# Reading a minibinder's interface with a DUF7479 protein

The starting design is a 90-residue minibinder that lays one strand and two helices against a DUF7479 domain-containing protein from Thermodesulfobacteriota. The target shown may be just one domain of that protein.

Target: MQRFPELIEKYAGWRCERCNEVLVPGPVRLEYLNVTFDVELPVCPKCAQTLIPEELATGKMLEVERILEDK

Starting design: DPSGRILEFDIGGMPLTINLPEASEEMAREVREVFEEVAREARRLSEEKLEELQEKAIIYAIAITLAIRDEKLARKYLRKFRRFLRRLLQ

Structure prediction before any mutation:
């Protein structure tokens, strides 16, 4: 499971919009462009709503773009 | 998987699946060989190096799926990823 302790700390105390429950770190399976991997993300313990921070997706996209441009 | 296009790995405790529906049989085999080597060598890494390897594995997997129709480019990315692994093992 890929871990991001700084990201988990940034969103500590955030709440699920539906349940108003505090989100807790849990394993989440993400799929992006035919690749699937497990990441620790904030998850609602009641309804399983998952917070996927925008910086996670944009960070990976930037790294991919660097590889695609690098000869 | 009987098609050989859905490739599954465990990289130091991180499950990673790569789906290559448009890959030639040979290209899929080459991707599998590199990522299997990466998964085997991940056992030898410190926690810090393992975290780096897991991130790169995701990034290179995505780049390879995007490049899969250009086998020269896909092979280039496989070589770069294998080279990265070698540096971590030093």
């Amino acid at each position: 499971m890929q871990r991001f302790p700084e990201l988990i700390e940034k969103y500590a105390g955030w709440r699920c919009e539906r349940c108003n429950e505090v989100l807790v770190p849990g394993p989440v399976r993400l799929e992006y462009l035919n690749v699937t991997f497990d990441v620790e993300l904030p998850v609602c313990p009641k309804c399983a709503q998952t917070l996927i921070p925008e910086e996670l997706a944009t960070g990976k996209m930037l790294e991919v773009e660097r590889i695609l441009e690098d000869k | 998987d009987p098609s050989g296009r859905i490739l599954e790995f465990d990289i130091g405790g991180m499950p990673l699946t790569i789906n290559l529906p448009e890959a030639s049989e040979e290209m899929a085999r080459e991707v599998r060989e590199v990522f299997e080597e990466v998964a085997r060598e991940a056992r030898r890494l410190s926690e810090e190096k393992l975290e780096e390897l897991q991130e790169k594995a995701i990034i290179y997997a995505i780049a390879i799926t995007l490049a899969i129709r250009d086998e020269k480019l896909a092979r280039k990315y496989l070589r770069k990823f294998r080279r990265f692994l070698r540096r971590l093992l030093q």

Nothing here is measured in a lab: all structures are predicted, and each effect is judged from the modelled interface.

The binder's strand 2 pairs with the target, T17 and N19 making backbone hydrogen bonds to target T36 and N34. Helix 2 covers a largely nonpolar patch that includes target Y32, L33, V35, F37, V64 and I67. Helix 3 reaches target I67, L68, D70 and K71.

Each design makes replacements in the binder and is compared with the incumbent, the best design so far.

## Helix 2 and the paired strands

Q: What do L16I in strand 2 and E55M in helix 2 do together?

A: They are predicted to weaken binding. I16 packs against target V35, which leucine only grazed. M55 lies against target Q2, F4 and K60 but cannot keep glutamate's salt bridge to K60. That loss may matter, though the two replacements are not tested separately.

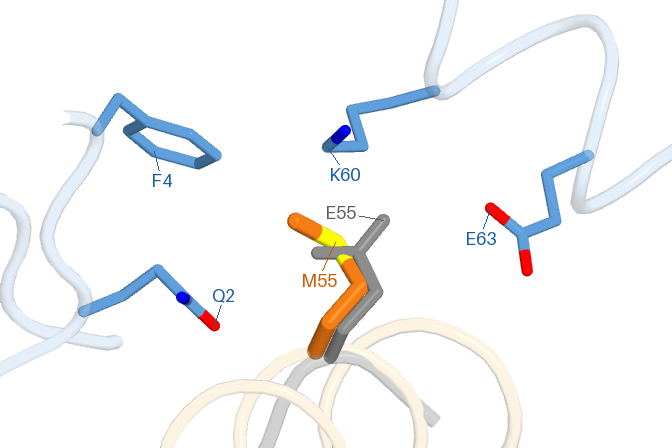
Binder E55M beside target Q2, F4, K60 and E63, with the old side chain gray, the new one orange and target residues blue. Here and below, any dashes link polar atoms that lie close in one sampled model; the description keeps to bonds found in a majority of the models.

Q: How does helix 2 take I59L with L66G?

A: Predicted binding weakens. I59 touches target K60, E63, V64 and I67, while L59 keeps only E63 and I67. G66 gives up leucine's contact with target L33, and glycine also tends to destabilize helices. Either replacement could contribute.

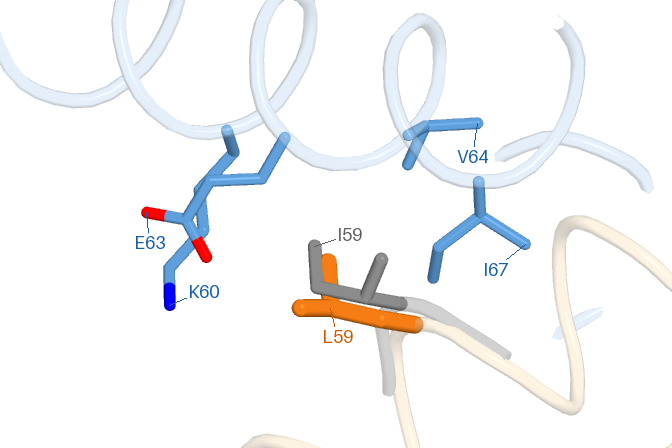
Binder I59L with target K60, E63, V64 and I67.

Q: What about T65Y, in the same helix?

A: This replacement is predicted to strengthen binding, and the design becomes the incumbent. Threonine hydrogen-bonds to the backbone of target L33 and touches N34. Tyrosine gives up the bond but packs against both residues, and binder N19 gains a hydrogen bond to N34. The ring's broad surface probably outweighs the lost bond.

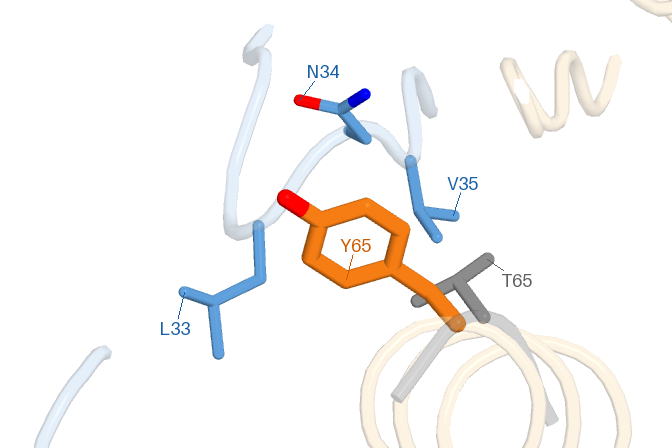
Binder T65Y with target L33, N34 and V35.

Q: What follows from T17F in strand 2 with I62M in helix 2?

A: The pair is predicted to strengthen binding, and both join the incumbent. F17 keeps the backbone bond to target T36 and adds packing against R29 and T36. Long, flexible M62 retains isoleucine's contacts with target Y32, L33, V35 and V64 and also reaches F37. Both cover more of the target, so neither can take sole credit.

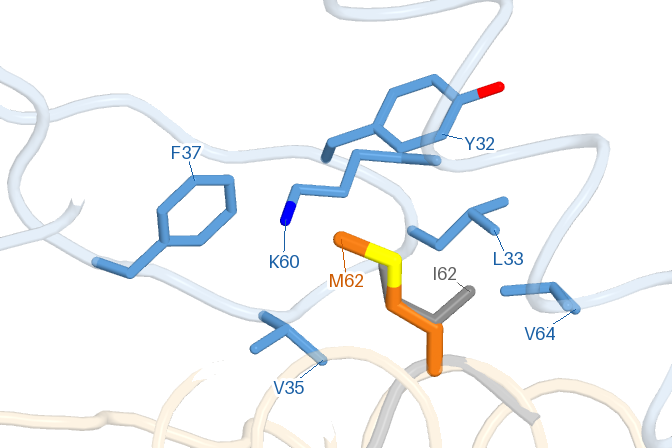
Binder I62M with target Y32, L33, V35, F37, K60 and V64.

Q: What does I59L do alone?

A: Predicted binding holds about level, and the incumbent stays. Leucine keeps only target E63, letting go of K60, V64 and I67. Those contacts seem dispensable, which points toward L66G as the cost in the earlier pair.

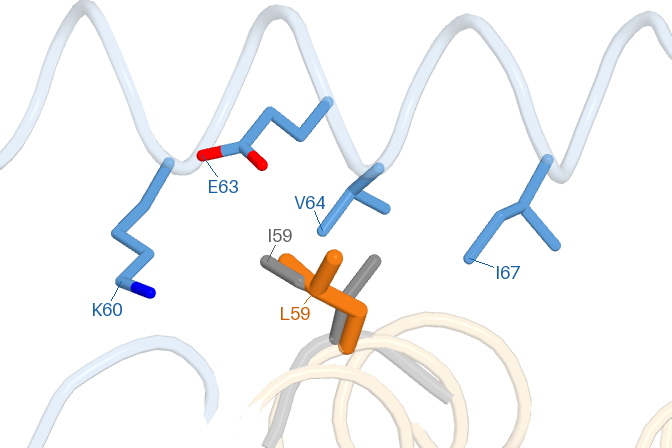
Binder I59L beside target K60, E63, V64 and I67.

Q: And if I59L comes with N19T in strand 2?

A: Little change in binding is predicted. L59 again touches only target E63. T19 loses asparagine's packing against target N34 but keeps the hydrogen bonds, which involve the backbone and so probably depend little on that packing.

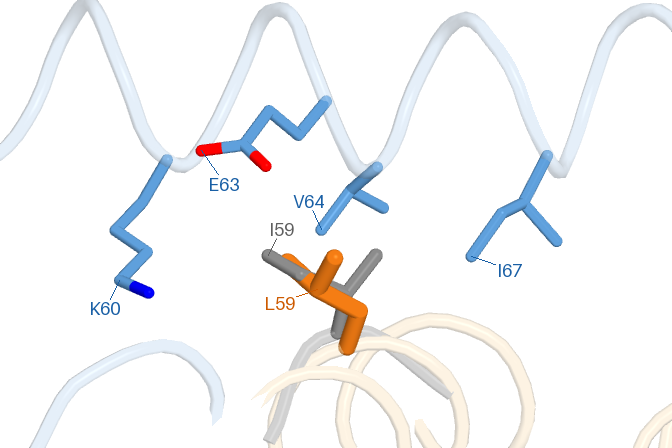
Binder I59L among target K60, E63, V64 and I67.

Q: How does N19Q fare with M62R?

A: It is predicted to weaken binding sharply. The complex can no longer be modelled with confidence, so the new contacts are unknown. Putting a charge where methionine meets the target's nonpolar patch is a plausible cause, but the longer side chain at 19, by target N34, may contribute.

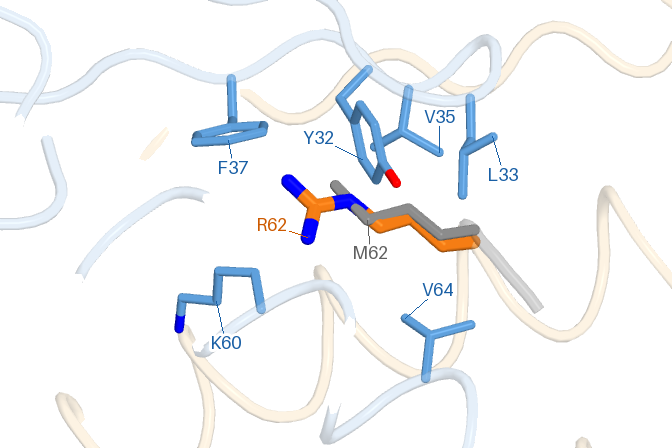
Binder M62R with target Y32, L33, V35, F37, K60 and V64.

## Helix 3 and the rim of the nonpolar patch

Q: Does K72R in helix 3 make a difference?

A: Binding is predicted to stay much the same, and the incumbent stands. Both side chains are positive, and neither makes steady contact with the target.

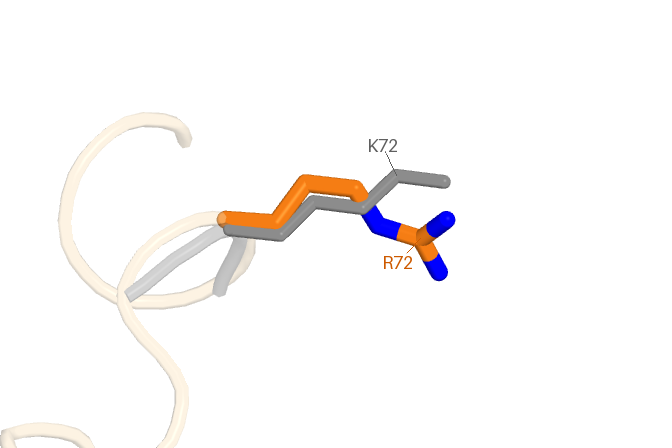
Binder K72R, with no target residue near enough to draw.

Q: What comes of I58L and A63S in helix 2?

A: The prediction is for essentially unchanged binding. L58 meets target Q2 and F37 just as isoleucine does. The more polar S63 only brushes target I67, where alanine packs, while binder E55 forms a salt bridge with target K60. These shifts may be minor or may cancel.

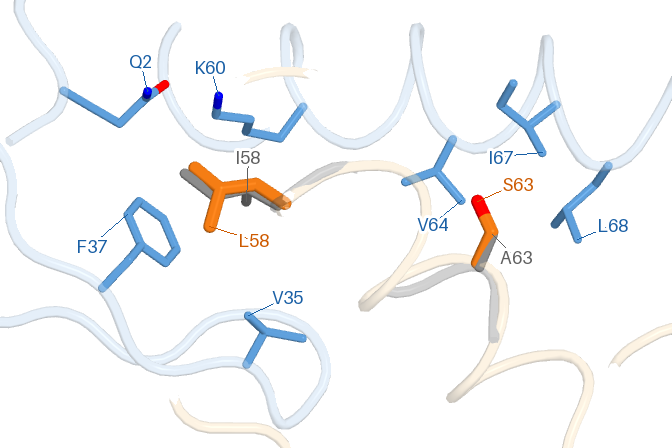
Binder I58L and A63S with target Q2, V35, F37, K60, V64, I67 and L68.

Q: What happens with I18F in strand 2?

A: The replacement is predicted to weaken binding. Phenylalanine packs against target V35, which isoleucine scarcely reaches, but neighboring binder N19 loses its backbone pairing and packing with target N34. The bulky ring probably disturbs the paired strands, costing more than the new contact returns.

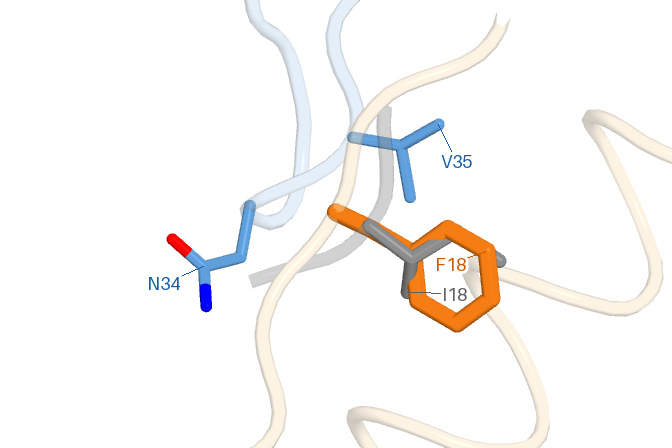
Binder I18F with target N34 and V35.

Q: How does helix 2 respond to I58V with Y65R?

A: Predicted binding weakens greatly. V58 keeps target Q2 and F37 and adds K60. R65 touches target N34 but loses tyrosine's hold on L33, and binder N19 loses a hydrogen bond to N34. The missing ring is the likelier cause, although it is not isolated.

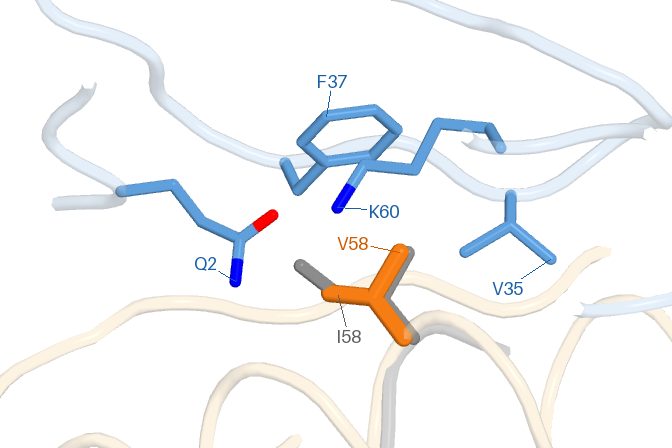
Binder I58V with target Q2, V35, F37 and K60.

Q: What about Y60H with Y65L, also in helix 2?

A: These are predicted to weaken binding severely. H60 still rests on target I67, as tyrosine does. L65 keeps target N34 but misses L33, and binder N19 again loses a hydrogen bond. Y60H may play a part, but the repeated pattern suggests that position 65 needs to span both target residues, and that being nonpolar is not enough.

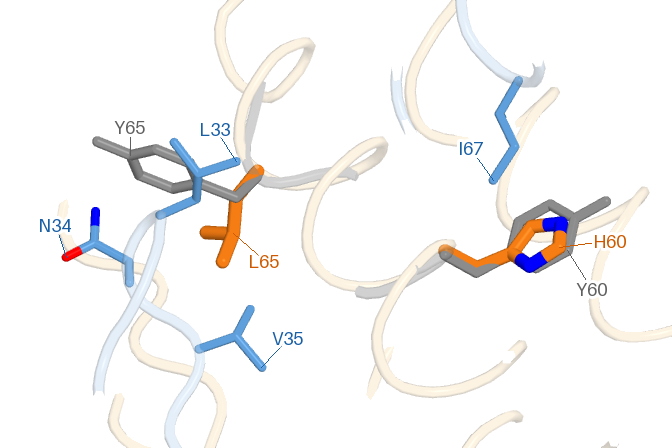
Binder Y65L and Y60H with target L33, N34, V35 and I67.

Q: What does Y77G do in helix 3?

A: Predicted binding hardly moves, so Y77 stays. Glycine gives up packing against target I67 and L68, and binder K76 lets go of target K71. Meanwhile binder A63 reaches target L68, and binder K56 forms a salt bridge with target E63. These gains may offset the losses.

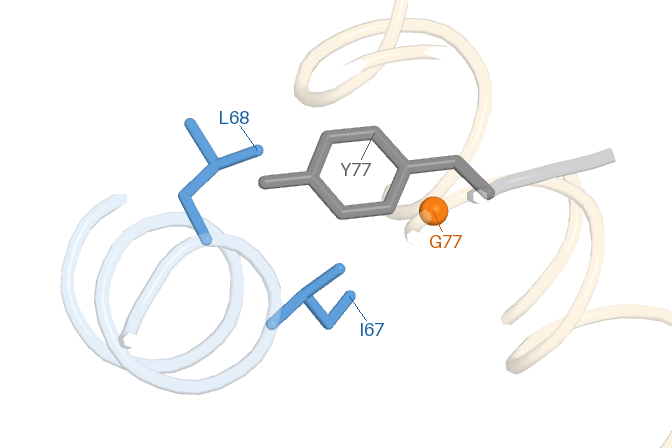
Binder Y77G with target I67 and L68.

Q: What results from I59L together with Y77I?

A: The combination is predicted to strengthen binding and becomes the incumbent. L59 touches only target E63, and I77 just grazes target I67 and L68. Yet binder A63 and L66 now pack against L68, and binder K80 hydrogen-bonds to the backbone of I67. Since I59L alone is neutral, Y77I probably makes the difference, perhaps with help from L59. Isoleucine may let the helices settle closer while supporting them better than glycine can.

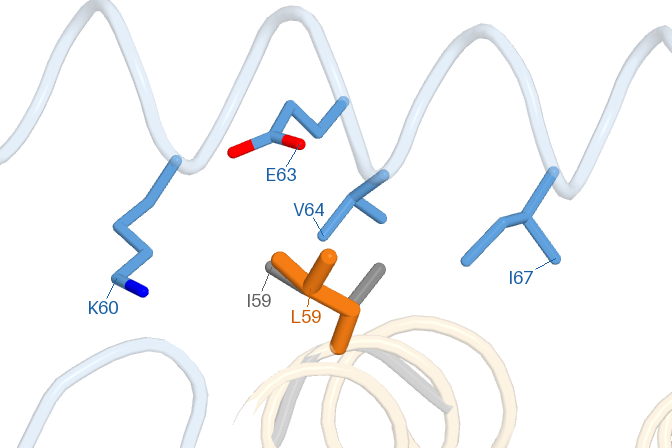
Binder I59L next to target K60, E63, V64 and I67.

## The flanks of the helices and strand 2

Q: What do E55N in helix 2 and K80V in helix 3 do?

A: No clear change in binding is predicted. N55 removes a negative charge near target E63 and hydrogen-bonds to target Q2. V80 loses lysine's hydrogen bonds to the backbone of target I67 and D70. A gain and a loss may balance, and neither replacement is kept.

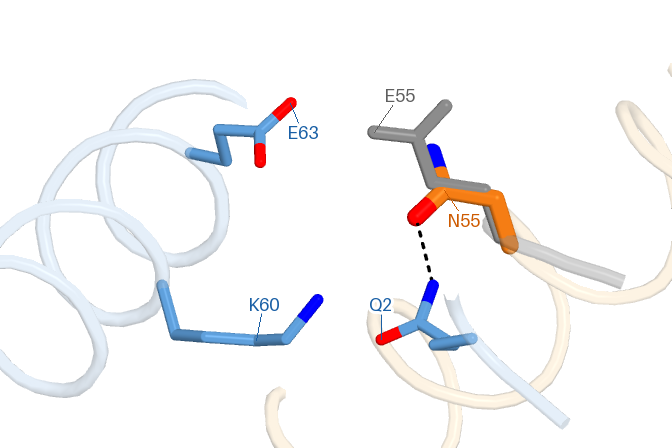
Binder E55N with target Q2, K60 and E63.

Q: How does L59Y fare in helix 2?

A: It is predicted to weaken binding. Leucine touches only target E63, whereas tyrosine also packs against K60 and V64 and hydrogen-bonds to Q2. The contacts do not explain the result, though the ring may be too bulky for a spot that accepts leucine or isoleucine.

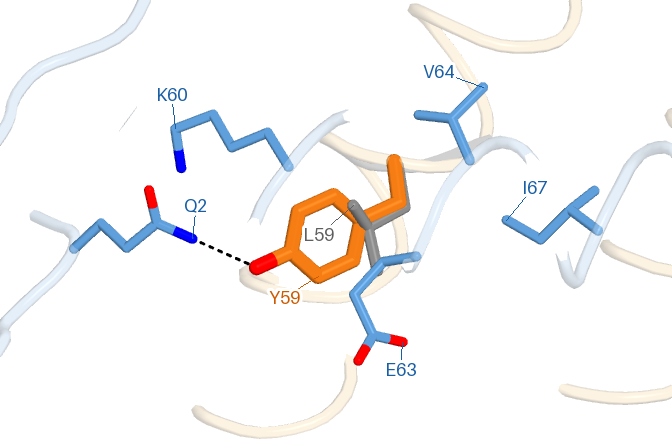
Binder L59Y with target Q2, K60, E63, V64 and I67.

Q: What does N19T do on its own?

A: Predicted binding is about the same, and N19 stays. Threonine again preserves the hydrogen bonds to target N34 without asparagine's packing, suggesting that the strand pairing is what counts.

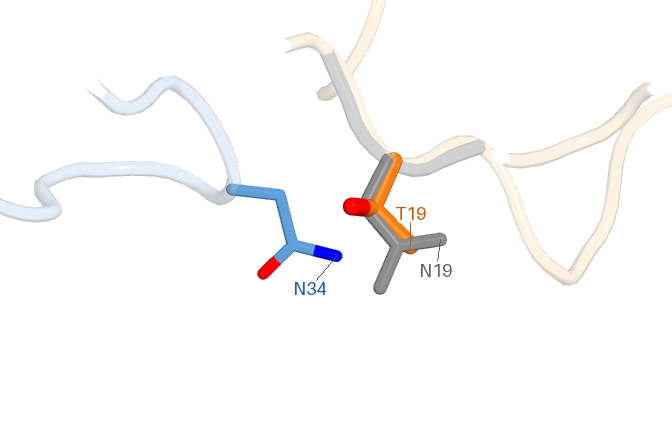
Binder N19T with target N34.

Q: And I18L in strand 2 with R83K in helix 3?

A: They leave predicted binding much as it is, and neither is kept. L18, like isoleucine, only skims target N34 and V35. Neither positive side chain at 83 has a steady partner on the target.

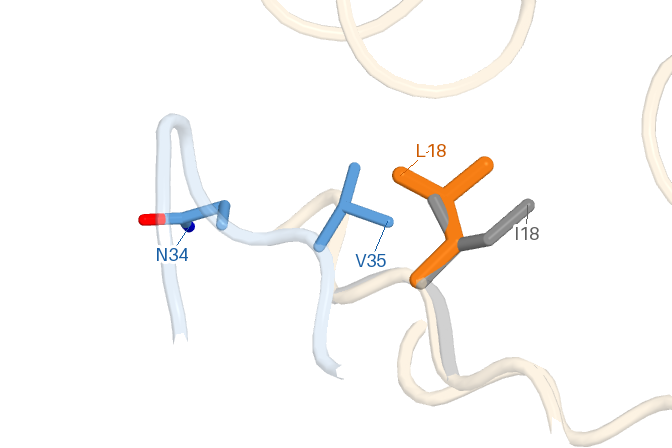
Binder I18L with target N34 and V35.

## What this target wants

The best design carries T17F, I59L, I62M, T65Y and Y77I. It has a confidently modelled interface and is predicted to bind far more strongly than the starting design.

Final design: DPSGRILEFDIGGMPLFINLPEASEEMAREVREVFEEVAREARRLSEEKLEELQEKAILYAMAIYLAIRDEKLARKILRKFRRFLRRLLQ

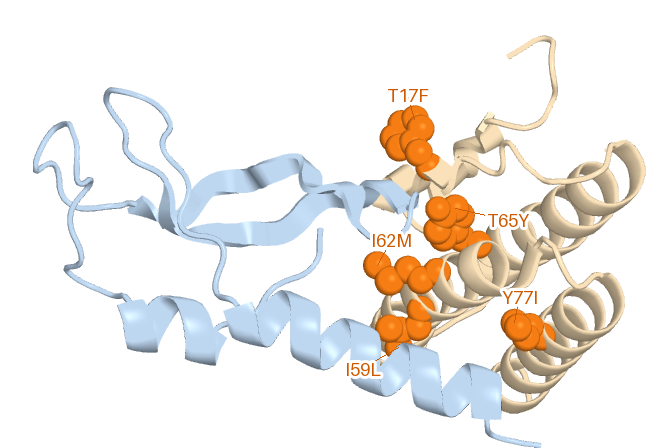
The final complex, with the target pale blue, the binder pale orange and side chains that differ from the start as orange spheres.

The predictions favor a binder whose positions 17 and 19 pair through the backbone with target T36 and N34, while helix 2 covers the nonpolar patch. Tyrosine at 65, spanning target L33 and N34, has the clearest support. Methionine at 62, reaching into the patch, and phenylalanine at 17, against target R29 and T36, are favored as a pair. So are leucine at 59 and isoleucine at 77, with which binder A63 and L66 reach target L68. Conservative replacements at 58, 72 and 83 appear to be tolerated.

The predictions disfavor aromatic bulk at 18 and 59, even where it adds contacts. On the evidence of paired replacements, they also argue against arginine at 62, arginine or leucine at 65, and glycine at 66.